# Mutating a minibinder against a Paenibacillus 8-oxo-dGTP diphosphatase

The target was an 8-oxo-dGTP diphosphatase from Paenibacillus, and the binder was a helical miniprotein of 68 residues. Every structure and outcome here was computed, and none was measured.

Target sequence: MSDEPSIPYTLLFIRQGSKLLMLNRDKAPAKGLWNGVGGKLEAGEAPLEGVLREAFEETEIRLAAASFKGIVWWESHGAPAVGMYLFTAELPEDEHYETPRRTEEGLLEWKEIGWVLSDHNLGVGEAIPKYLPAMLNEDCPYIHICRLDRNRMTGYERKKDWMGGGHDQTGAMAQASGGIRNMP

Starting binder: SEEEELMRALRRAHRRLKASLGDPEKTRAAIAEYREVVARMRRAGGLVAPLAKGLSEMLDVEEEKANR

Predicted structure:
């Protein structure tokens, strides 16, 4: 039980048109970085329930729905993997939500998706540019794995390629079993 | 591997669900198949099992819509 991976957190990106509602955090962890909204699930709280609650608590936006986009696992040397449930939501184009807006958690501001994903964007850290594109552009939920060493990302994998081992299934020996040709 | 099969099954089930939207009978059938994949993921454990909570929640919402 205590050895199992856990997913105690939610993360939500609210989209309106070409922009995402981003929170610049006032406190650690990740003080000064732009992130989605979210937080820790309460005991017995289902992921969608928690993400909608956190969205309202942090932004006062009452979302009718959010789209489940999968999970991201955080793997650090010497620590158990910890995960976040990933969601996106749409704010209707005719709904006005003015930013910048000061909250207890930090500063909310609409940011262009192009800015969030831009090369060398130190404002969002290394991980968001890796998993956010799939969240925005793909329908099916994915498993993302971000590997960190001393706050530096050392690896990233997405979906079943991670689950099937390091080598993909496109080799000449793709047969009855994925990834098996690595053992002659 | 079982995990690879489960992820393929997940993608198939998800695509079927998306294609069925707008037709309540097809949507309910797609949801039933999807729930079976979710149950298999839960039993398999590992890194795929925690998806089950998020997927179950999503399916509950879609089922409620289809039953209106």
């Amino acid at each position: 039980m205590s050895d199992e991976p856990s997913i105690p957190y939610t993360l939500l990106f609210i989209r309106q048109g070409s922009k995402l509602l981003m929170l610049n955090r006032d406190k650690a962890p990740a003080k000064g970085l732009w992130n989605g909204v979210g937080g820790k699930l309460e005991a017995g709280e289902a992921p969608l329930e928690g993400v909608l609650r956190e969205a309202f608590e942090e932004t006062e936006i009452r979302l009718a729905a959010a789209s489940f986009k999968g999970i991201v696992w955080w793997e650090s040397h010497g620590a158990p993997a910890v995960g976040m449930y990933l969601f996106t939501a749409e704010l209707p184009e005719d709904e006005h939500y003015e930013t910048p807006r000061r909250t207890e958690e930090g500063l909310l501001e609409w940011k262009e998706i192009g800015w969030v994903l831009s090369d060398h964007n130190l404002g969002v850290g290394e991980a968001i540019p890796k998993y956010l594109p799939a969240m925005l552009n793909e329908d099916c939920p994915y498993i993302h794995i971000c590997r960190l060493d001393r706050n530096r990302m050392t690896g990233y994998e997405r979906k079943k390629d991670w689950m099937g081992g390091g080598h993909d299934q496109t080799g000449a020996m793709a047969q009855a079993s994925g990834g098996i040709r690595n053992m002659p | 591997s079982e995990e690879e099969e489960l992820m393929r099954a997940l993608r198939r089930a998800h695509r079927r669900l998306k294609a069925s939207l707008g037709d309540p009978e097809k949507t309910r059938a797609a949801i039933a198949e999807y729930r079976e994949v979710v149950a298999r993921m839960r039993r398999a454990g590992g890194l795929v099992a925690p998806l089950a909570k998020g997927l179950s929640e999503m399916l509950d919402v879609e089922e409620e819509k289809a039953n209106r």

The target site combined hydrophobic strand residues (including Phe68, Ile71, Trp73 and Ile143), the start of a helix at Pro47, and loops around Asp139 and Lys160. Binder helix 3 lay against the strands and helix, while helix 1 met the two loops. Each mutant was built on and compared with the template, meaning the best design up to that point.

## 1. R8Q

R8Q had essentially no effect on predicted binding and was not kept. Arg8, on binder helix 1, had no steady target contact, and glutamine only grazed target Trp162, so little was lost or gained.

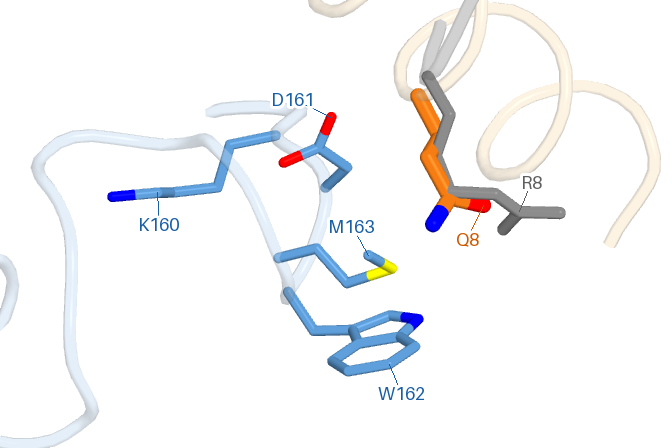
R8Q with target Lys160 to Met163, showing the old side chain in gray, the new one in orange and target residues in blue. Dashes in these pictures mark polar contacts in a single prediction; the discussion ignores those that don't recur across predictions.

## 2. L55F

The L55F mutant had lower predicted affinity than the template. Leu55, on binder helix 3, rested against target Phe68. Phenylalanine kept that contact and also reached target Pro141, but the rigid ring may have been too bulky to fit comfortably.

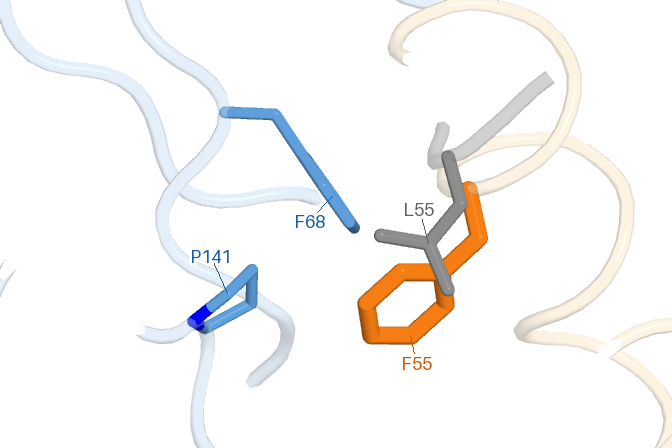
L55F with target Phe68 and Pro141.

## 3. E3W

Calculations indicated that E3W strongly disfavored complex formation. Glu3, on binder helix 1, had no persistent partner on the target. The mutant could not be placed reliably, so contacts offered no explanation.

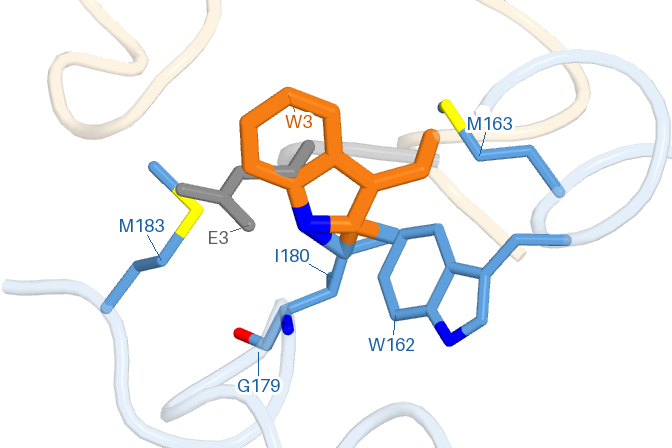
E3W with target Trp162, Met163 and Ile180.

## 4. E3L

With E3L, modelled target engagement was reduced. Leucine touched target Lys159, where binder Glu3 had made no steady contact. Both replacements at this position were hydrophobic and removed a negative charge, which may have been useful near that lysine.

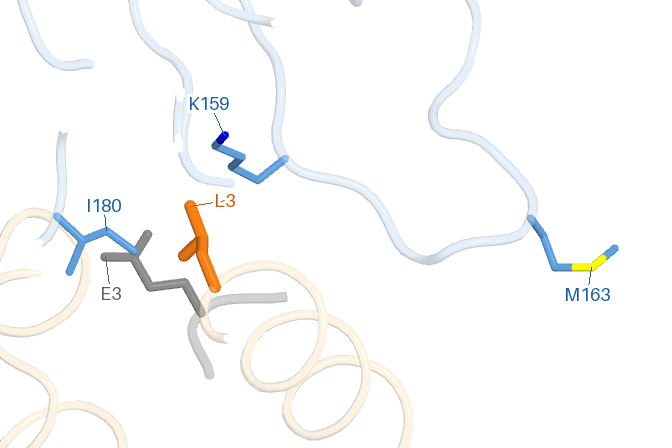
E3L with target Lys159, Met163 and Ile180.

## 5. R11Y+H14K

The R11Y+H14K mutant fell far short of the template in predicted binding. On binder helix 1, Arg11 had lain against target Lys160 despite their like charges. Binder His14 had contacted target Asp139, Cys140 and Pro141, hydrogen bonding to the Asp139 backbone. The mutant had no dependable bound arrangement, and neither mutation could be blamed alone.

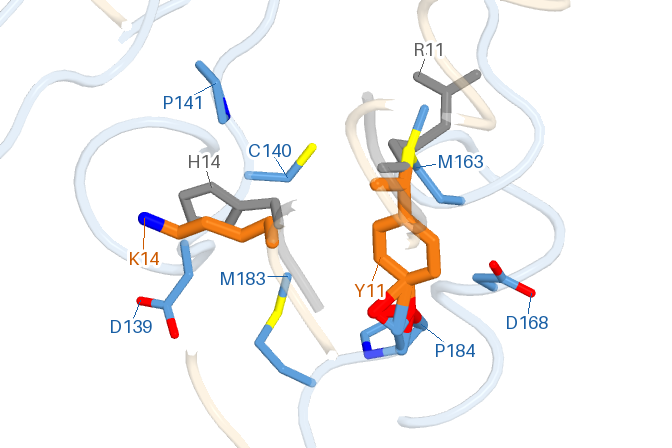
R11Y+H14K with target Asp139, Cys140 and Pro141.

## 6. H14D+G54Y

The computed effect of H14D+G54Y on binding was strongly negative, and no trustworthy complex emerged. Aspartate replaced binder His14 with a negative charge near target Asp139. Binder Gly54 had skimmed target Pro47, Phe68 and Tyr85, perhaps leaving no room for tyrosine. Repulsion, crowding or both could have contributed.

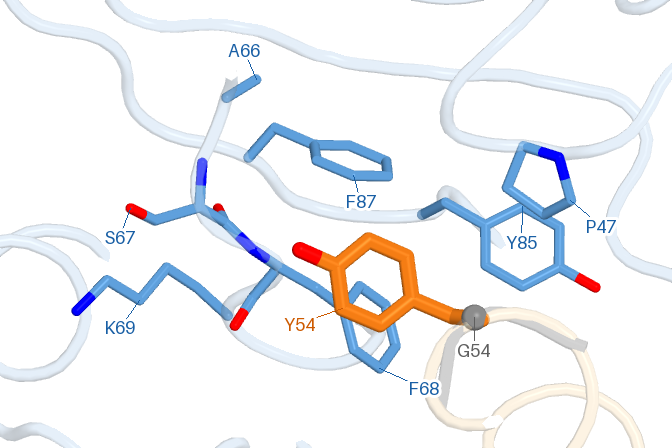
G54Y, with the mutant laid onto the earlier design's pose, among target Pro47, Phe68 and Tyr85.

## 7. E4A+L55V

E4A+L55V improved predicted binding and became the template. Binder position 4 had no steady target contact before or after, while Val55 kept leucine's contact with target Phe68. A preference for a compact residue at position 55 would also fit L55F, but the gain could not be assigned to either mutation.

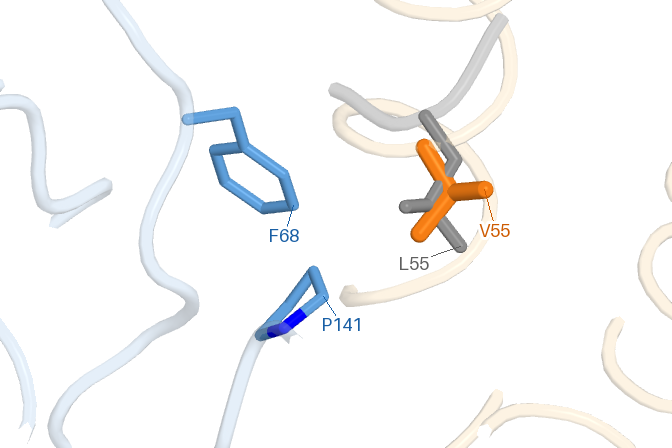
L55V with target Phe68 and Pro141.

## 8. E57S

Predicted affinity was higher with E57S, which was carried forward. On binder helix 3, Glu57 had contacted target Ala46, Pro47 and Leu48 and hydrogen bonded to the backbone of target Leu48 and Glu49. Serine only brushed this patch.

Elsewhere, binder Ala4 gained contact with target Trp162, and binder Leu47 with target Ile143 and Ile145. Binder Pro50 and Leu51 lost target Trp73 and Ile71, respectively. The shorter side chain may have let the binder settle differently.

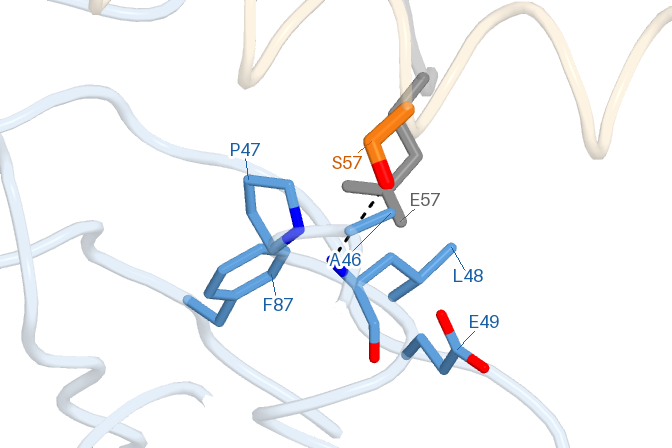
E57S with target Ala46, Pro47, Leu48 and Glu49.

## 9. L47A

In the calculations, L47A strongly disfavored the complex. Leu47, on binder helix 3, had nestled among target Pro5, Ile71, Trp73, Ile143 and Ile145. Alanine scarcely reached this hydrophobic patch and probably left it underfilled. Binder Leu10 also lost contact with target Cys140.

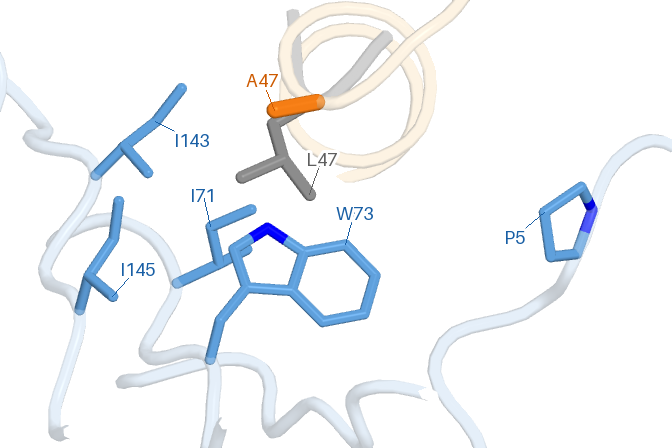
L47A with target Pro5, Ile71, Trp73, Ile143 and Ile145.

## 10. M7I

M7I sharply reduced modelled engagement. On binder helix 1, methionine had lightly touched target Pro141 and Lys159, whereas isoleucine grazed Lys160 and Asp161. Binder Leu51 and Lys53 gained contacts, but binder Ala4, Leu10 and Leu47 lost target Trp162, Cys140 and Ile143, respectively. Branching close to the backbone may have shifted the helix.

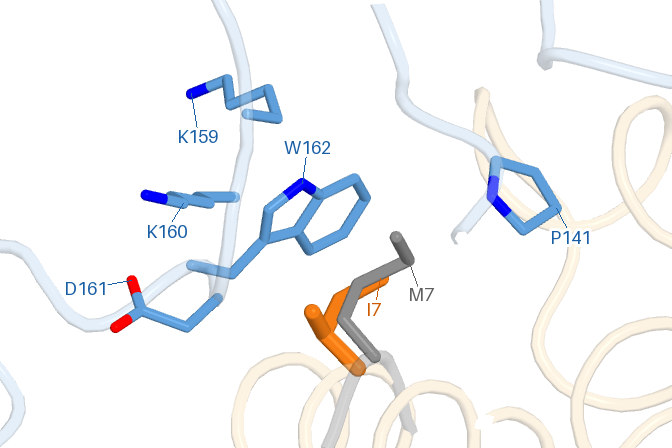
M7I with target Pro141 and Lys159 to Trp162.

## 11. E36K

The E36K mutant outperformed the template in predicted binding and replaced it. Neither side chain at this position on binder helix 2 made steady contact with the target. Contacts did not explain the gain, although the charge reversal might have acted at a distance.

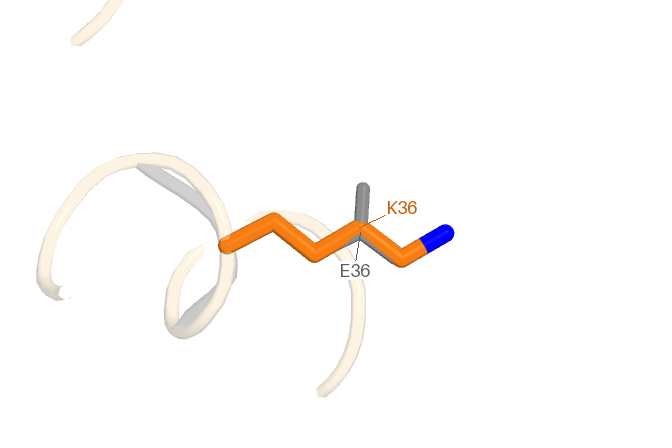
E36K, with the old binder laid onto the new pose and no target residue close enough to draw.

## 12. A49I

The predicted effect of A49I was neutral, and the template stayed. On binder helix 3, alanine's faint contact with target Glu4 became a fuller one with isoleucine. Hydrophobic bulk against a charged loop residue presumably offered little.

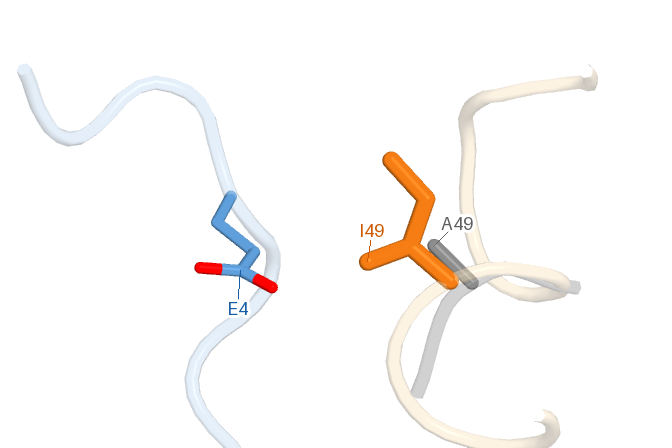
A49I with target Glu4.

## 13. L51T+K65H

L51T+K65H greatly weakened predicted binding. Binder Leu51 had sat against target Phe68, Gly70 and Ile143, and the smaller, polar threonine retained only Ile143. Binder His65 lost lysine's marginal contact with target Asn182. Lost hydrophobic packing was a plausible cause, though the mutations were not separated.

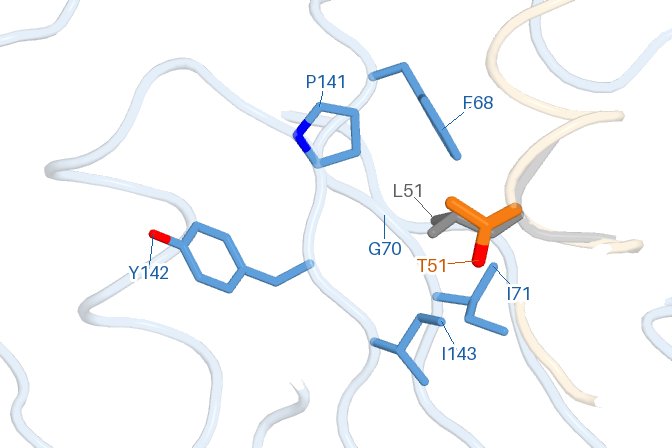
L51T with target Phe68, Gly70 and Ile143.

## 14. Y34R+E62A

For Y34R+E62A, computed affinity was lower than the template's. Position 34, on binder helix 2, only skimmed target Pro141 with either side chain, while binder Ala62 lost glutamate's contact with target Ile180. Binder Met58 gained target Leu48 and Phe68, but binder His14 lost target Pro141. Each mutation's share remained unclear.

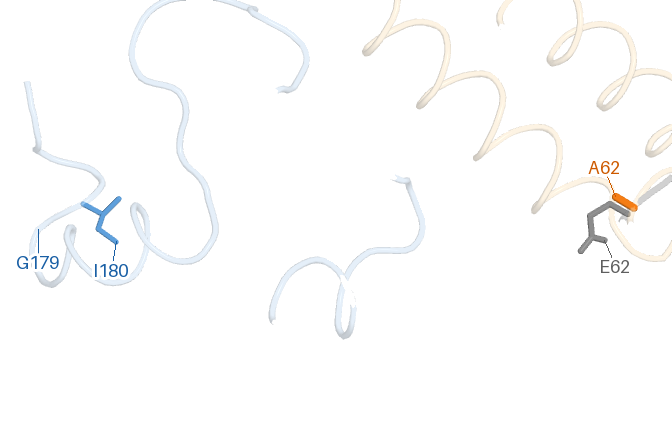
E62A with target Gly179 and Ile180.

## 15. K53M

Calculations indicated that K53M was neutral toward complex formation, and it was not retained. Lys53, on binder helix 3, had leaned on target Pro47, while methionine lightly touched Pro47 and Tyr85. The positive charge appeared dispensable.

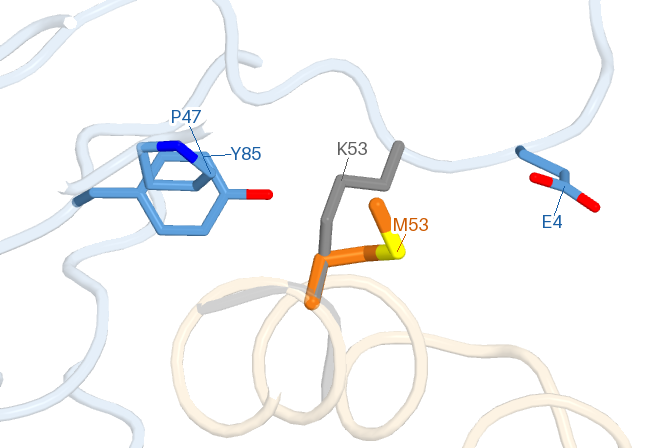
K53M with target Glu4, Pro47 and Tyr85.

## 16. K65V

With K65V, modelled engagement was comparable to that of the template, which was kept. Valine lost binder Lys65's slight contact with target Asn182. This tolerance hinted that L51T had been the costly part of L51T+K65H, although histidine might behave differently from valine.

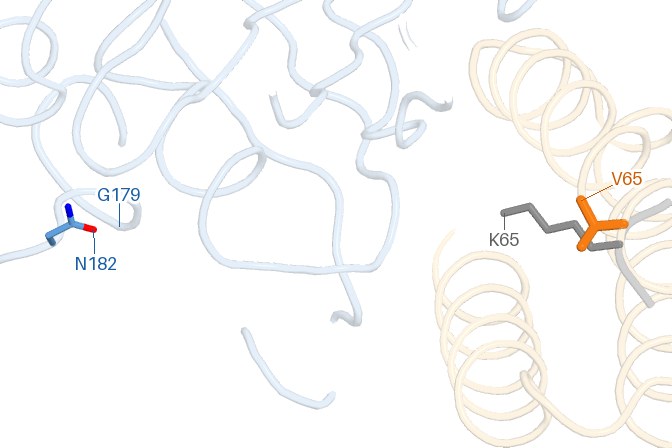
K65V with target Gly179 and Asn182.

## 17. V48F

The V48F mutant surpassed the template in predicted binding and was adopted. On binder helix 3, valine had hardly reached target Ile143, whereas phenylalanine lay against it. Binder Leu10 also gained contact with target Pro141. The larger ring probably covered hydrophobic surface that valine had left open.

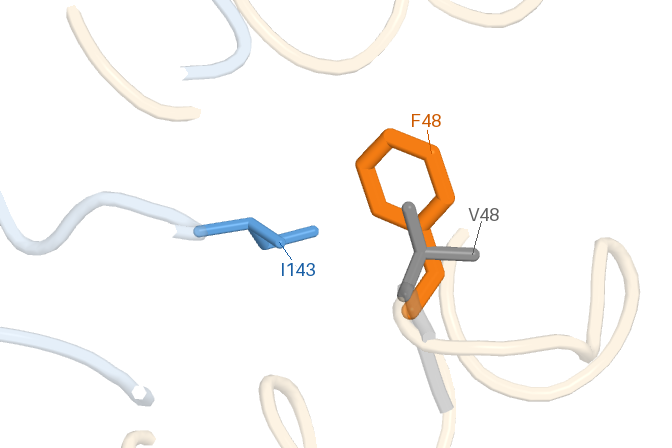
V48F with target Ile143.

## The final design and the target's preferences

The best design carried E4A+E36K+V48F+L55V+E57S. It was predicted to bind far better than the starting binder, and its interface was modelled with confidence.

Final binder: SEEAELMRALRRAHRRLKASLGDPEKTRAAIAEYRKVVARMRRAGGLFAPLAKGVSSMLDVEEEKANR

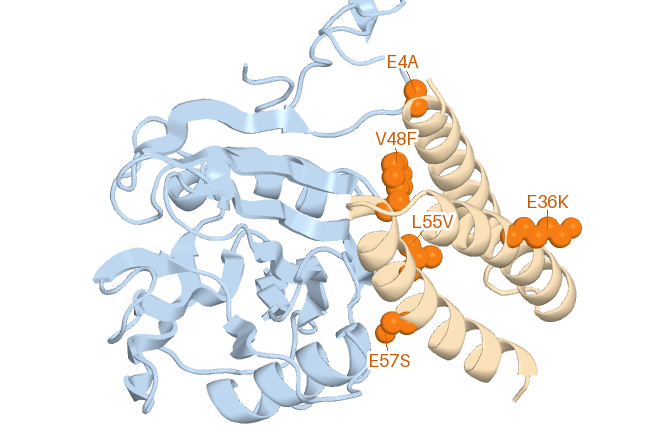
The final complex, with the target in pale blue, the binder in pale orange and side chains that differ from the start as orange spheres.

The predictions favored a hydrophobic face on binder helix 3, with Leu47, Phe48 and Leu51 around target Ile143 and a compact Val55 against target Phe68. They also favored a small polar residue at binder position 57, where serine in the final model hydrogen bonded to the backbone of target Leu48. Away from the interface, lysine was preferred to glutamate at binder position 36.

On helix 1, the favored design kept hydrophobic Met7 against target Tyr142, Lys160 and Asp161. Binder Leu10 and His14 covered target Cys140 and Pro141, with the histidine retaining its backbone hydrogen bond. Binder Glu3 and Arg11 formed salt bridges with target Lys159 and Asp161, respectively.

The predictions argued against alanine at binder position 47, phenylalanine at 55, isoleucine at 7 and large hydrophobic residues at 3. They also suggested preserving binder His14, Leu51 and Gly54, although that evidence came only from double mutants.